# Side-chain swaps in a nanobody against a bacterial VOC domain-containing protein

The target was a bacterial VOC domain-containing protein.

Target sequence: MTNRLSPVPEGFHTVTPYLMVPDADRMVGFMEQTFAAEETFRARGSAGGTHVEVRVGDSMVMIGGLPGRDPQPAAIFLYMGGVDDIYGRALAAGATPIEEPEDRHSDGDRRAGFADPFGNSWFVAQRIEDISREELQERYDGRA

Starting nanobody, numbered sequentially along the chain: EVQLVESGGGLVQAGGSLRLSCVASGIISDDDVMAWYRQPPGNERDWVATIHRERTYYADSVKGRFTVSRDNAKNTLYLQMNSLEPEDTATYYCWDGKYEIWGQGTLVTVSS

Computed backbone of the complex, before any changes:
């Protein structure tokens, strides 16, 4: 029986975010402080750029850092516990508020949002009420 | 240039209380994000609390024991620390996101 190389490296998922920023160390520091993220790998390219891999919960995020690069803003939605903790950490790490933590009963989530210093949008939510898809539609219809 | 000056640190017995102050030399407002951090001896600086408008946020290790507040008329941020534990021993720093500045820190020592 031969070993088969998985097309998806261990610790990654088919969809893997890739953040492009001028300062990889600052991006990693923001994620470590805000999400308790863990840097798992780092390499330098011959062109002077930096590649970093950072684990957030069960997911890997790649960071490409190159001095002078214009940031390419991303929007990332995270399901994690501790939404209020994360929001407080994000603001203290220099993030700009988008949405203060709030229960969204129409969705069954507690959610917050903020922009990091590079302009990426981060939305963090935790499921607080298990709502069926049928009930979700009913709640939406009831708002009208 | 705006400066932040912390005060109120000192030696306290476990179970005791202290109130830290951080006076800004410039105007602060409810729109300013302000925070407290602490750096235990030989360790990295850790987030403690954030205040923005009427909302406050706390690290799990201090919830229920610490309260952040501010008095904009006095350009002052406060940290009320109750039920202190030896693990709370650290230099406490104030941070203001509007000016992107740190204070110089005030040492809190909690003896067992």
């Amino acid at each position: 029986m031969t070993n088969r190389l998985s097309p998806v490296p261990e610790g990654f998922h088919t969809v893997t975010p890739y953040l492009m920023v001028p300062d990889a160390d600052r991006m990693v520091g923001f994620m470590e402080q805000t999400f308790a993220a863990e840097e798992t790998f780092r390499a330098r390219g011959s062109a002077g750029g930096t590649h970093v891999e950072v684990r957030v919960g069960d997911s890997m995020v790649m960071i490409g850092g190159l001095p002078g690069r214009d940031p390419q803003p991303a929007a990332i939605f995270l399901y994690m516990g501790g939404v209020d903790d994360i929001y407080g950490r994000a603001l203290a790490a220099g993030a700009t508020p988008i949405e203060e933590p709030e229960d969204r009963h129409s969705d069954g989530d507690r959610r917050a949002g903020f922009a990091d210093p590079f302009g990426n949008s981060w939305f963090v939510a935790q499921r607080i009420e298990d709502i069926s898809r049928e009930e979700l539609q009913e709640r939406y219809d009831g708002r009208a | 240039e705006v400066q932040l000056v912390e005060s109120g640190g000192g030696l306290v017995q476990a179970g005791g209380s202290l109130r830290l102050s951080c006076v800004a030399s410039g105007i602060i407002s409810d729109d300013d994000v302000m925070a407290w951090y602490r750096q235990p001896p030989g360790n990295e600086r850790d987030w403690v609390a954030t205040i923005h408008r009427e909302r406050t946020y706390y690290a799990d290790s201090v919830k229920g024991r610490f309260t952040v507040s501010r008095d904009n008329a006095k350009n002052t941020l406060y940290l009320q620390m109750n039920s202190l534990e030896p693990e709370d021993t650290a230099t406490y720093y104030c941070w203001d996101g509007k000016y992107e500045i740190w204070g110089q820190g005030t040492l809190v020592t909690v003896s067992s």

All structures here were modelled, so every effect on binding is a prediction rather than a measurement.

## 1. Tyr58Pro + Gly97Asn

In the binder's CDR2, Tyr58 grazed the target's Asp85, while Gly97 in CDR3 had no stable partner. In the model, Tyr58Pro + Gly97Asn appeared to improve binding, and the pair became the running best. Pro58 made no lasting contact, Asn97 brushed the target's Leu91, Ala92 and Gly94, and the binder's Tyr37 and Trp95 lost some packing. Proline may have stiffened the loop, but this variant could not separate the swaps.

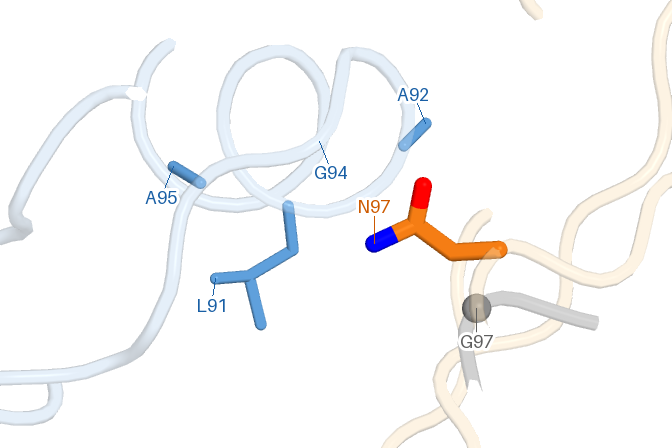
Gly97Asn near the target's Leu91, Ala92 and Gly94, with the old side chain gray, the new one orange and target residues blue. These views use one predicted model apiece and draw its polar contacts as dashes; the discussion ignores those that don't recur across predictions.

## 2. Arg55Tyr

Arg55 in CDR2 formed salt bridges with the target's Glu100 and Glu102 and hydrogen-bonded to its Pro101 backbone, though it also lay near the like-charged Arg110. With Arg55Tyr on the binder, predicted affinity fell below the running best. Tyrosine still rested against the target's Glu100 but lost the salt bridges and hydrogen bond, suggesting that this acidic patch preferred a positive partner.

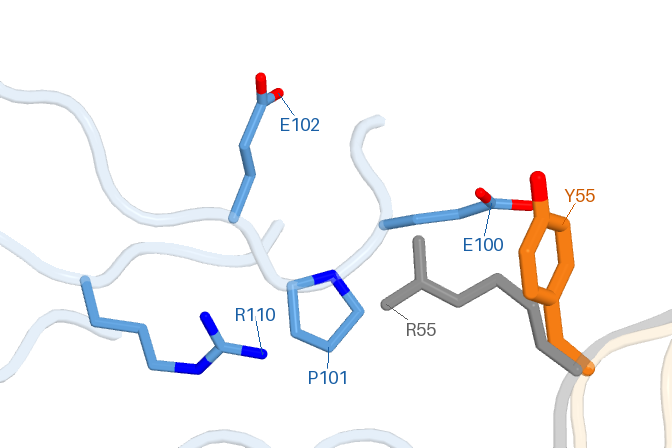
Arg55Tyr with the target's Glu100, Pro101, Glu102 and Arg110.

## 3. His52Lys + Asn97Gly

The binder's His52, in CDR2, lay against the target's Leu91 and Pro97, and its Asn97 skimmed Leu91, Ala92 and Gly94. Per the model, His52Lys + Asn97Gly probably lowered affinity sharply. The binder could no longer be placed reliably. A flexible, charged lysine would plausibly suit that nonpolar surface less well than a ring, although losing Asn97 may also have mattered.

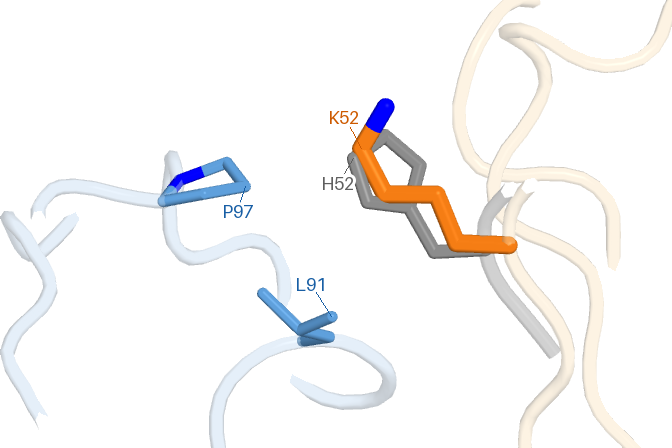
His52Lys beside the target's Leu91 and Pro97.

## 4. Arg55Tyr + Tyr57Lys

Arg55 held the target's glutamates, while its CDR2 neighbor Tyr57 covered the target's Tyr87, Gly88 and Pro101. Arg55Tyr + Tyr57Lys greatly weakened predicted binding. The binder docked differently, with Tyr55 unengaged and Lys57 lying against the target's Glu99, paired with Glu102 and close to the positive Arg104. That new salt bridge apparently could not replace the original CDR2 contacts.

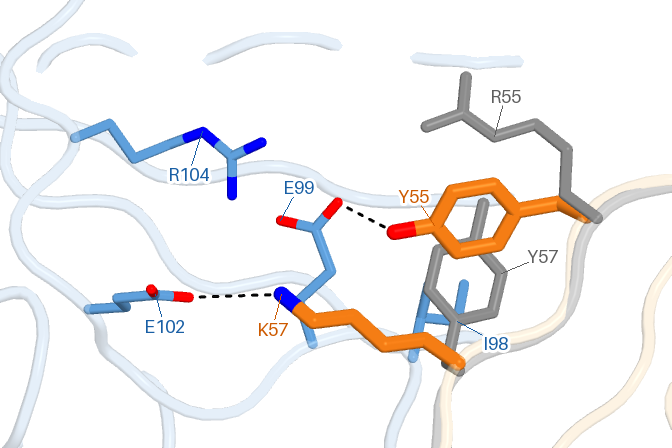
Tyr57Lys and Arg55Tyr near the target's Glu99, Glu102 and Arg104, with the old binder laid onto the new pose.

## 5. Tyr57Arg

This swap replaced only the ring that lay over the target's Tyr87, Gly88 and Pro101. If the binder took on Tyr57Arg, its engagement was expected to be severely impaired. No dependable docking emerged. Glycine leaves the surface of a helix open, and a flat aromatic ring probably covered that spot better than a mobile, charged chain.

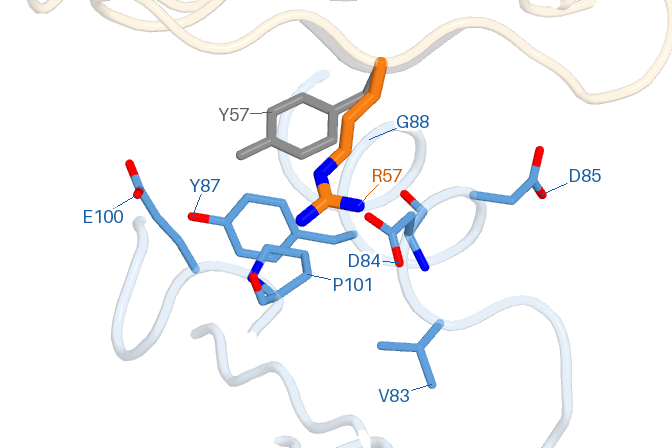
Tyr57Arg laid onto the earlier pose, near the target's Tyr87, Gly88 and Pro101.

## 6. Thr50Lys

Thr50 in CDR2 sat against the target's Gly88 and hydrogen-bonded to its backbone. The Thr50Lys variant was predicted to bind far less tightly than the running best. Its position on the target became uncertain. Threonine's short reach implied a close approach to the helix, probably leaving little room for a long, charged side chain.

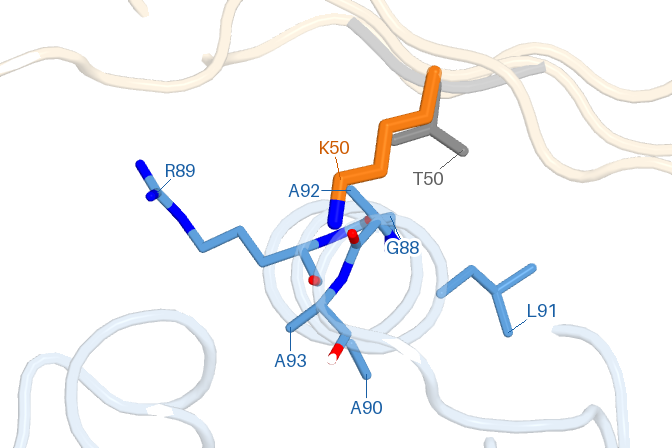
Thr50Lys laid onto the earlier pose, against the target's Gly88 to Ala93.

## 7. Tyr57Arg + Asn97His

The binder's Tyr57 again started on the target's Tyr87, Gly88 and Pro101, with Asn97 just reaching Leu91, Ala92 and Gly94. Tyr57Arg + Asn97His appeared to impair modelled binding badly. The complex had no trustworthy arrangement. Since Tyr57Arg had done the same alone, this showed only that histidine did not rescue it.

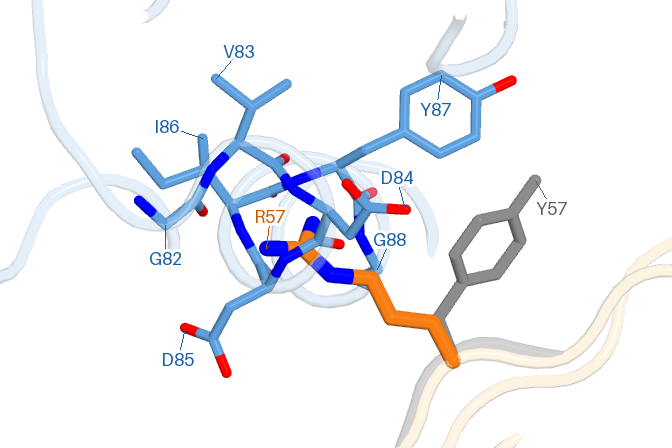
Tyr57Arg laid onto the earlier pose, near the target's Asp84, Tyr87 and Gly88.

## 8. Val33Thr + His52Tyr + Arg53Lys + Glu54Arg

Val33 in CDR1 touched the target's Leu91, His52 touched Leu91 and Pro97, and Arg53 and Glu54 in CDR2 had no steady partners. With all four swaps, computed affinity rose, making this the running best.

Tyr52 kept histidine's partners, Thr33 only brushed Leu91 and Ala92, and Lys53 and Arg54 stayed free. The binder's Asp46 gained a salt bridge to the target's Arg89, and Thr50 shifted its packing from Gly88 to Leu91 and Ala92. Arg55 lost its bond to the Pro101 backbone but also moved clear of Arg110. A larger ring or a more positive CDR2 could have helped, though no swap was isolated.

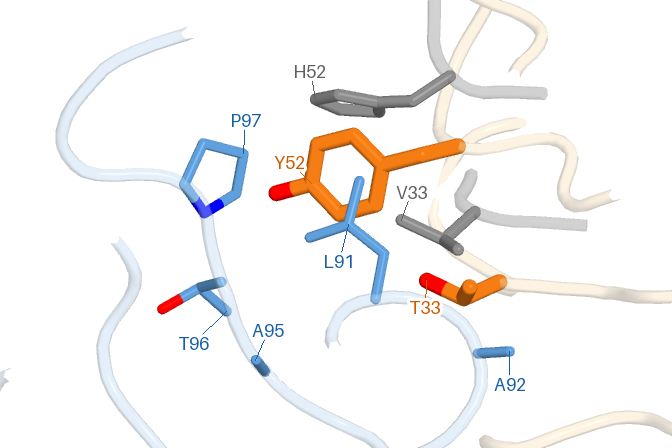
His52Tyr and Val33Thr near the target's Leu91, Ala92 and Pro97.

## 9. Ala59Val

Ala59 in CDR2 made glancing contact with the target's Asp85. Per the model, Ala59Val probably lowered affinity. Valine grazed both Asp85 and Arg89. The binder's Thr33 gained packing and Tyr37 gained hydrogen bonds, but Asp46 lost its salt bridge and Thr50 came away from the target's Leu91 and Ala92. The branched side chain may have nudged the binder into a poorer fit.

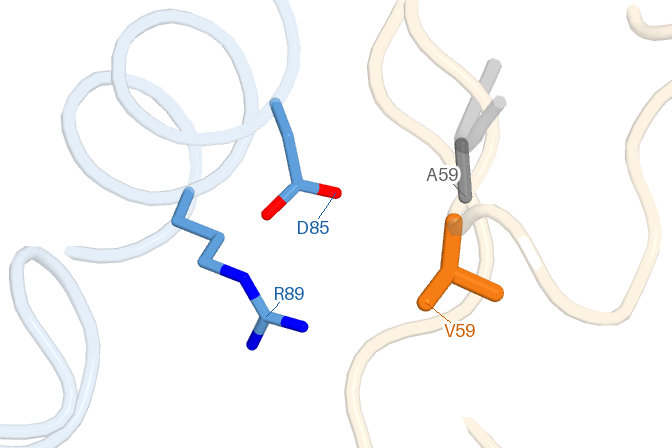
Ala59Val beside the target's Asp85 and Arg89.

## 10. Asn97Arg + Glu100Met

In CDR3, Asn97 now skimmed the target's Ala92, Ala93 and Gly94, and the binder's own Glu100 formed a salt bridge with the target's Arg26. Asn97Arg + Glu100Met weakened predicted binding substantially. The model settled on no convincing complex. Methionine could not keep the charge pair, and arginine added bulk at the end of the helix, so either might have contributed.

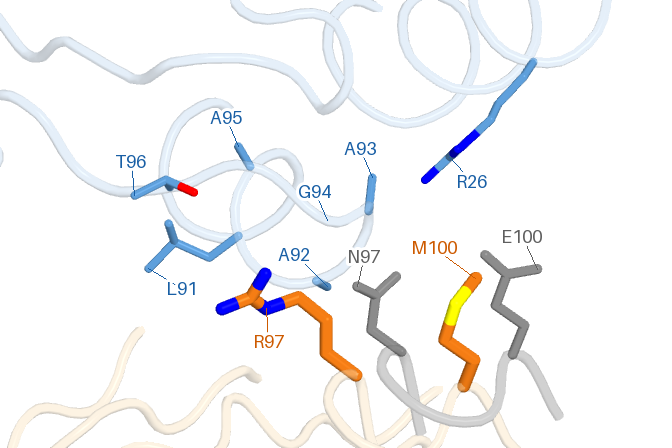
Asn97Arg and Glu100Met near the target's Arg26 and Ala92 to Gly94.

## 11. Arg55Tyr + Tyr57Ala + Asn97Gln + Glu100Tyr

Arg55 paired with the target's Glu100, which also took a hydrogen bond from Tyr57 as that ring lay along Tyr87 and Leu91. The binder's Asn97 and Glu100 met the helix end and Arg26, respectively. With these four swaps, engagement was expected to suffer heavily. No reliable binding mode remained, plausibly because salt bridges and aromatic packing were removed together.

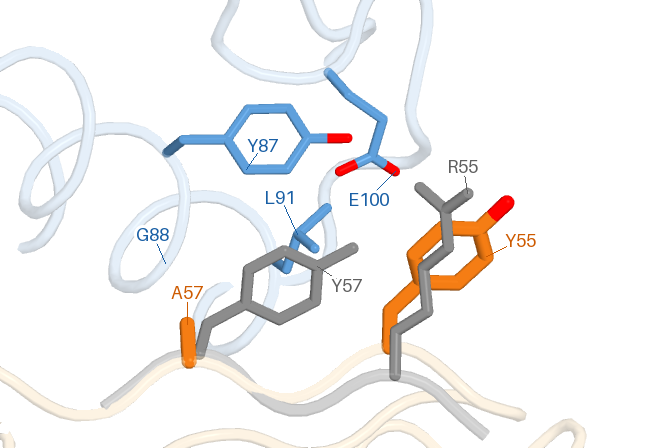
Tyr57Ala and Arg55Tyr laid onto the earlier pose, near the target's Tyr87, Leu91 and Glu100.

## 12. Asn97Arg

Here the only change was to Asn97, with its light touch on the target's Ala92, Ala93 and Gly94. The Asn97Arg variant was predicted to bind much less tightly than the running best. Arginine lay against Gly94 and hydrogen-bonded to its backbone, and the binder's Thr33 and Tyr37 gained contacts. However, Tyr57 lost its hold on the target's Glu100, and Thr50 left Ala92. Accommodating arginine seemed to come at the expense of CDR2.

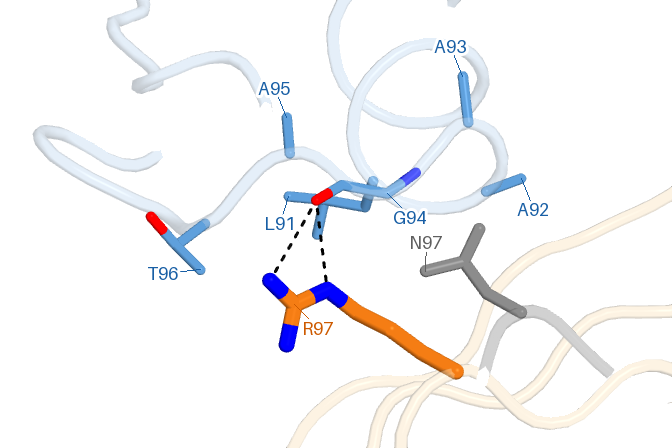
Asn97Arg beside the target's Ala92, Ala93 and Gly94.

## 13. Tyr52Ile + Asn97Gly

The binder's Tyr52 covered the target's Leu91 and Pro97, while Asn97 bordered the helix end. In the model, Tyr52Ile + Asn97Gly appeared to impair binding severely. The docking was too uncertain to interpret. Isoleucine is nonpolar but lacks a flat face, which may have mattered; as in variant 3, though, the accompanying Asn97Gly prevented a clean reading.

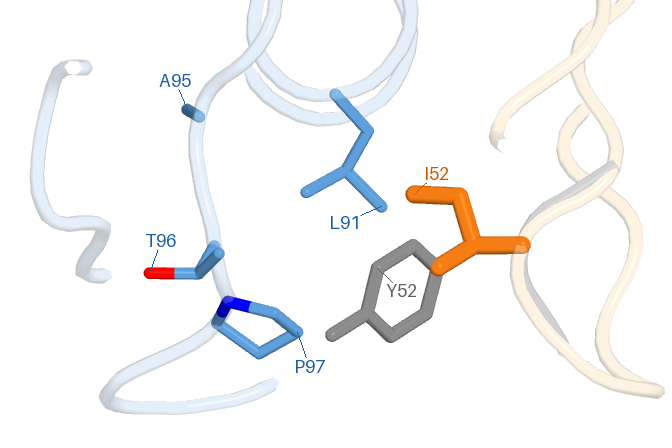
Tyr52Ile laid onto the earlier pose, near the target's Leu91 and Pro97.

## 14. Thr33Val + Tyr57Val + Asn97Gly + Glu100Asp

Thr33 and Asn97 lightly touched the target around Ala92, Tyr57 spanned its Tyr87, Leu91 and Glu100, and the binder's Glu100 paired with Arg26. With this set of swaps, predicted affinity dropped far below the running best.

Val33 met the target's Leu91, Val57 contacted Asp84 and Gly88 instead of tyrosine's partners, and Gly97 and Asp100 held nothing steadily. The binder's Tyr37 gained hydrogen bonds, while Thr50 and Trp95 lost contacts with Ala92. The shorter side chains probably lacked reach, even aspartate, which kept the charge.

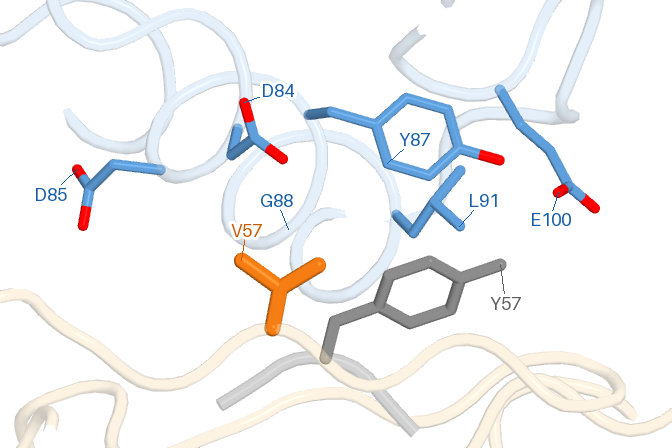
Tyr57Val with the target's Asp84, Tyr87, Gly88, Leu91 and Glu100.

## 15. Tyr57Leu + Asn97Val

Tyr57 supplied both packing and a hydrogen bond to the target's Glu100, and Asn97 brushed Ala92 to Gly94. Per the model, Tyr57Leu + Asn97Val probably lowered affinity a great deal. The binder found no well-defined placement. Leucine lacked both ring and hydroxyl, hinting that hydrophobicity was not enough, although Val97 could have shared the blame.

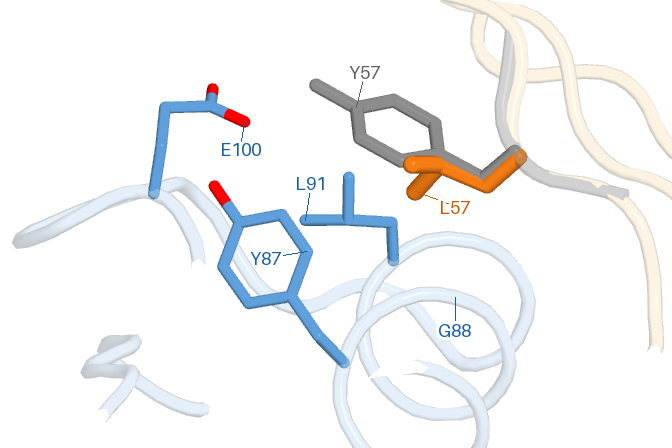
Tyr57Leu laid onto the earlier pose, near the target's Tyr87, Leu91 and Glu100.

## 16. Pro58Tyr

Pro58, by now just touching the target's Asp85, was returned to the starting residue. Pro58Tyr markedly weakened predicted binding. Tyrosine touched Asp85 just as faintly; the binder's Asp60 lost its packing there, and Tyr37 gained some on Ala92. These small changes hardly explained so large a loss. Proline may have been holding CDR2 in shape through its restricted backbone.

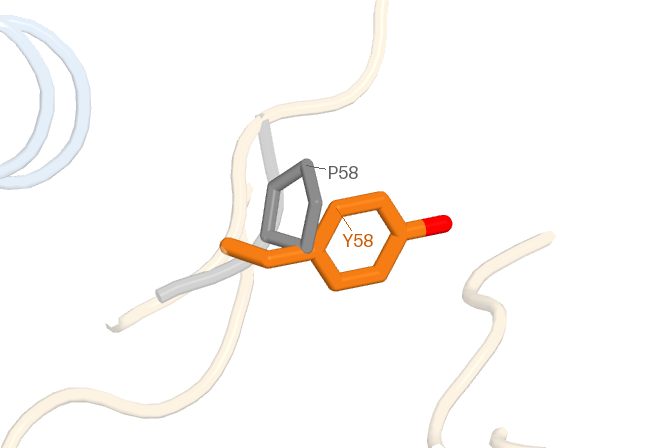
Pro58Tyr, with no target residue close enough to be drawn.

## 17. Asp32Asn

Asp32 in CDR1 had no persistent contact with the target. If the binder took on Asp32Asn, its engagement was expected to improve, and the variant became the running best. Asparagine had no partner either, so the contacts did not explain the gain. Removing a negative charge may have helped at a distance, or altered the loop.

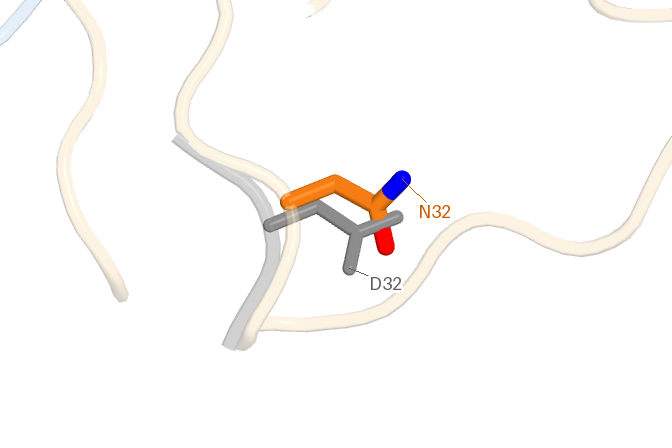
Asp32Asn, with no target residue close enough to be drawn.

## 18. Asn97Tyr

Asn97 still sat lightly against the target's Ala92, Ala93 and Gly94. The Asn97Tyr variant was predicted to bind far more weakly than the running best. The binder shifted, tyrosine only grazed Ala92, and the binder's Glu100 lost its salt bridge to the target's Arg26. Like arginine, the ring was probably too bulky to fit without disturbing other contacts.

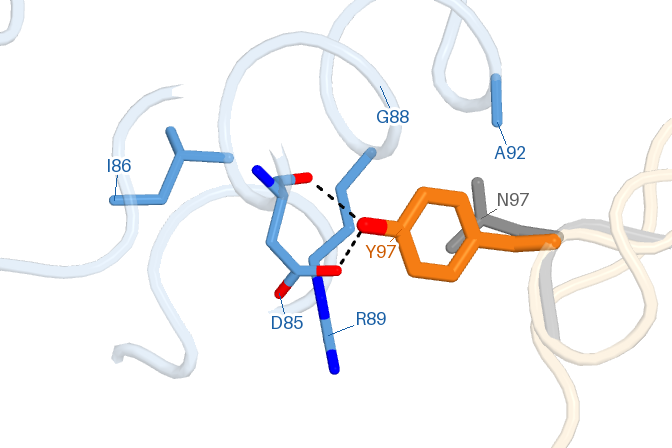
Asn97Tyr near the target's Gly88, Arg89 and Ala92, with the old binder laid onto the new pose.

## What the predictions favor

Variant 17 was the best overall, carrying Asp32Asn, Val33Thr, His52Tyr, Arg53Lys, Glu54Arg, Tyr58Pro and Gly97Asn. Its interface was modelled with confidence, and it was predicted to bind far better than the start.

Final sequence: EVQLVESGGGLVQAGGSLRLSCVASGIISDDNTMAWYRQPPGNERDWVATIYKRRTYPADSVKGRFTVSRDNAKNTLYLQMNSLEPEDTATYYCWDNKYEIWGQGTLVTVSS

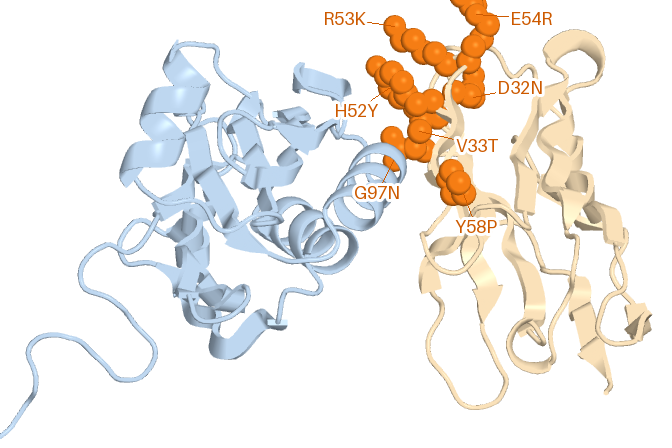
The final complex, with the target pale blue, the binder pale orange and side chains that differ from the start as orange spheres.

The predictions favored a close fit along the target's helix from Asp85 to Ala92. The binder's Trp47 lay across Asp85, Gly88 and Arg89, Asp60 reached Asp85 through a backbone hydrogen bond despite their like charges, and Thr50 and Trp95 hydrogen-bonded to the backbones of Gly88 and Ala92. Of these, only Thr50 was tested, and its short, polar side chain was preferred to lysine.

Rings seemed best over the target's nonpolar surfaces, with Tyr52 on Leu91 and Pro97, and Tyr57 on Tyr87 and Leu91, its hydroxyl suited to the target's Glu100. Complementary charges surrounded them: the binder's Arg55, Asp46 and Glu100 paired with the target's Glu100, Arg89 and Arg26, respectively. Proline was favored at binder position 58, alanine at 59, and asparagine at 32 and 97.

The changes to avoid were replacing Tyr57, removing the charge at 55, restoring tyrosine at 58, and adding bulk at 50, 59 or 97. Losing the ring at 52 or the binder's Glu100 also looked unfavorable, though both were tested only alongside other swaps.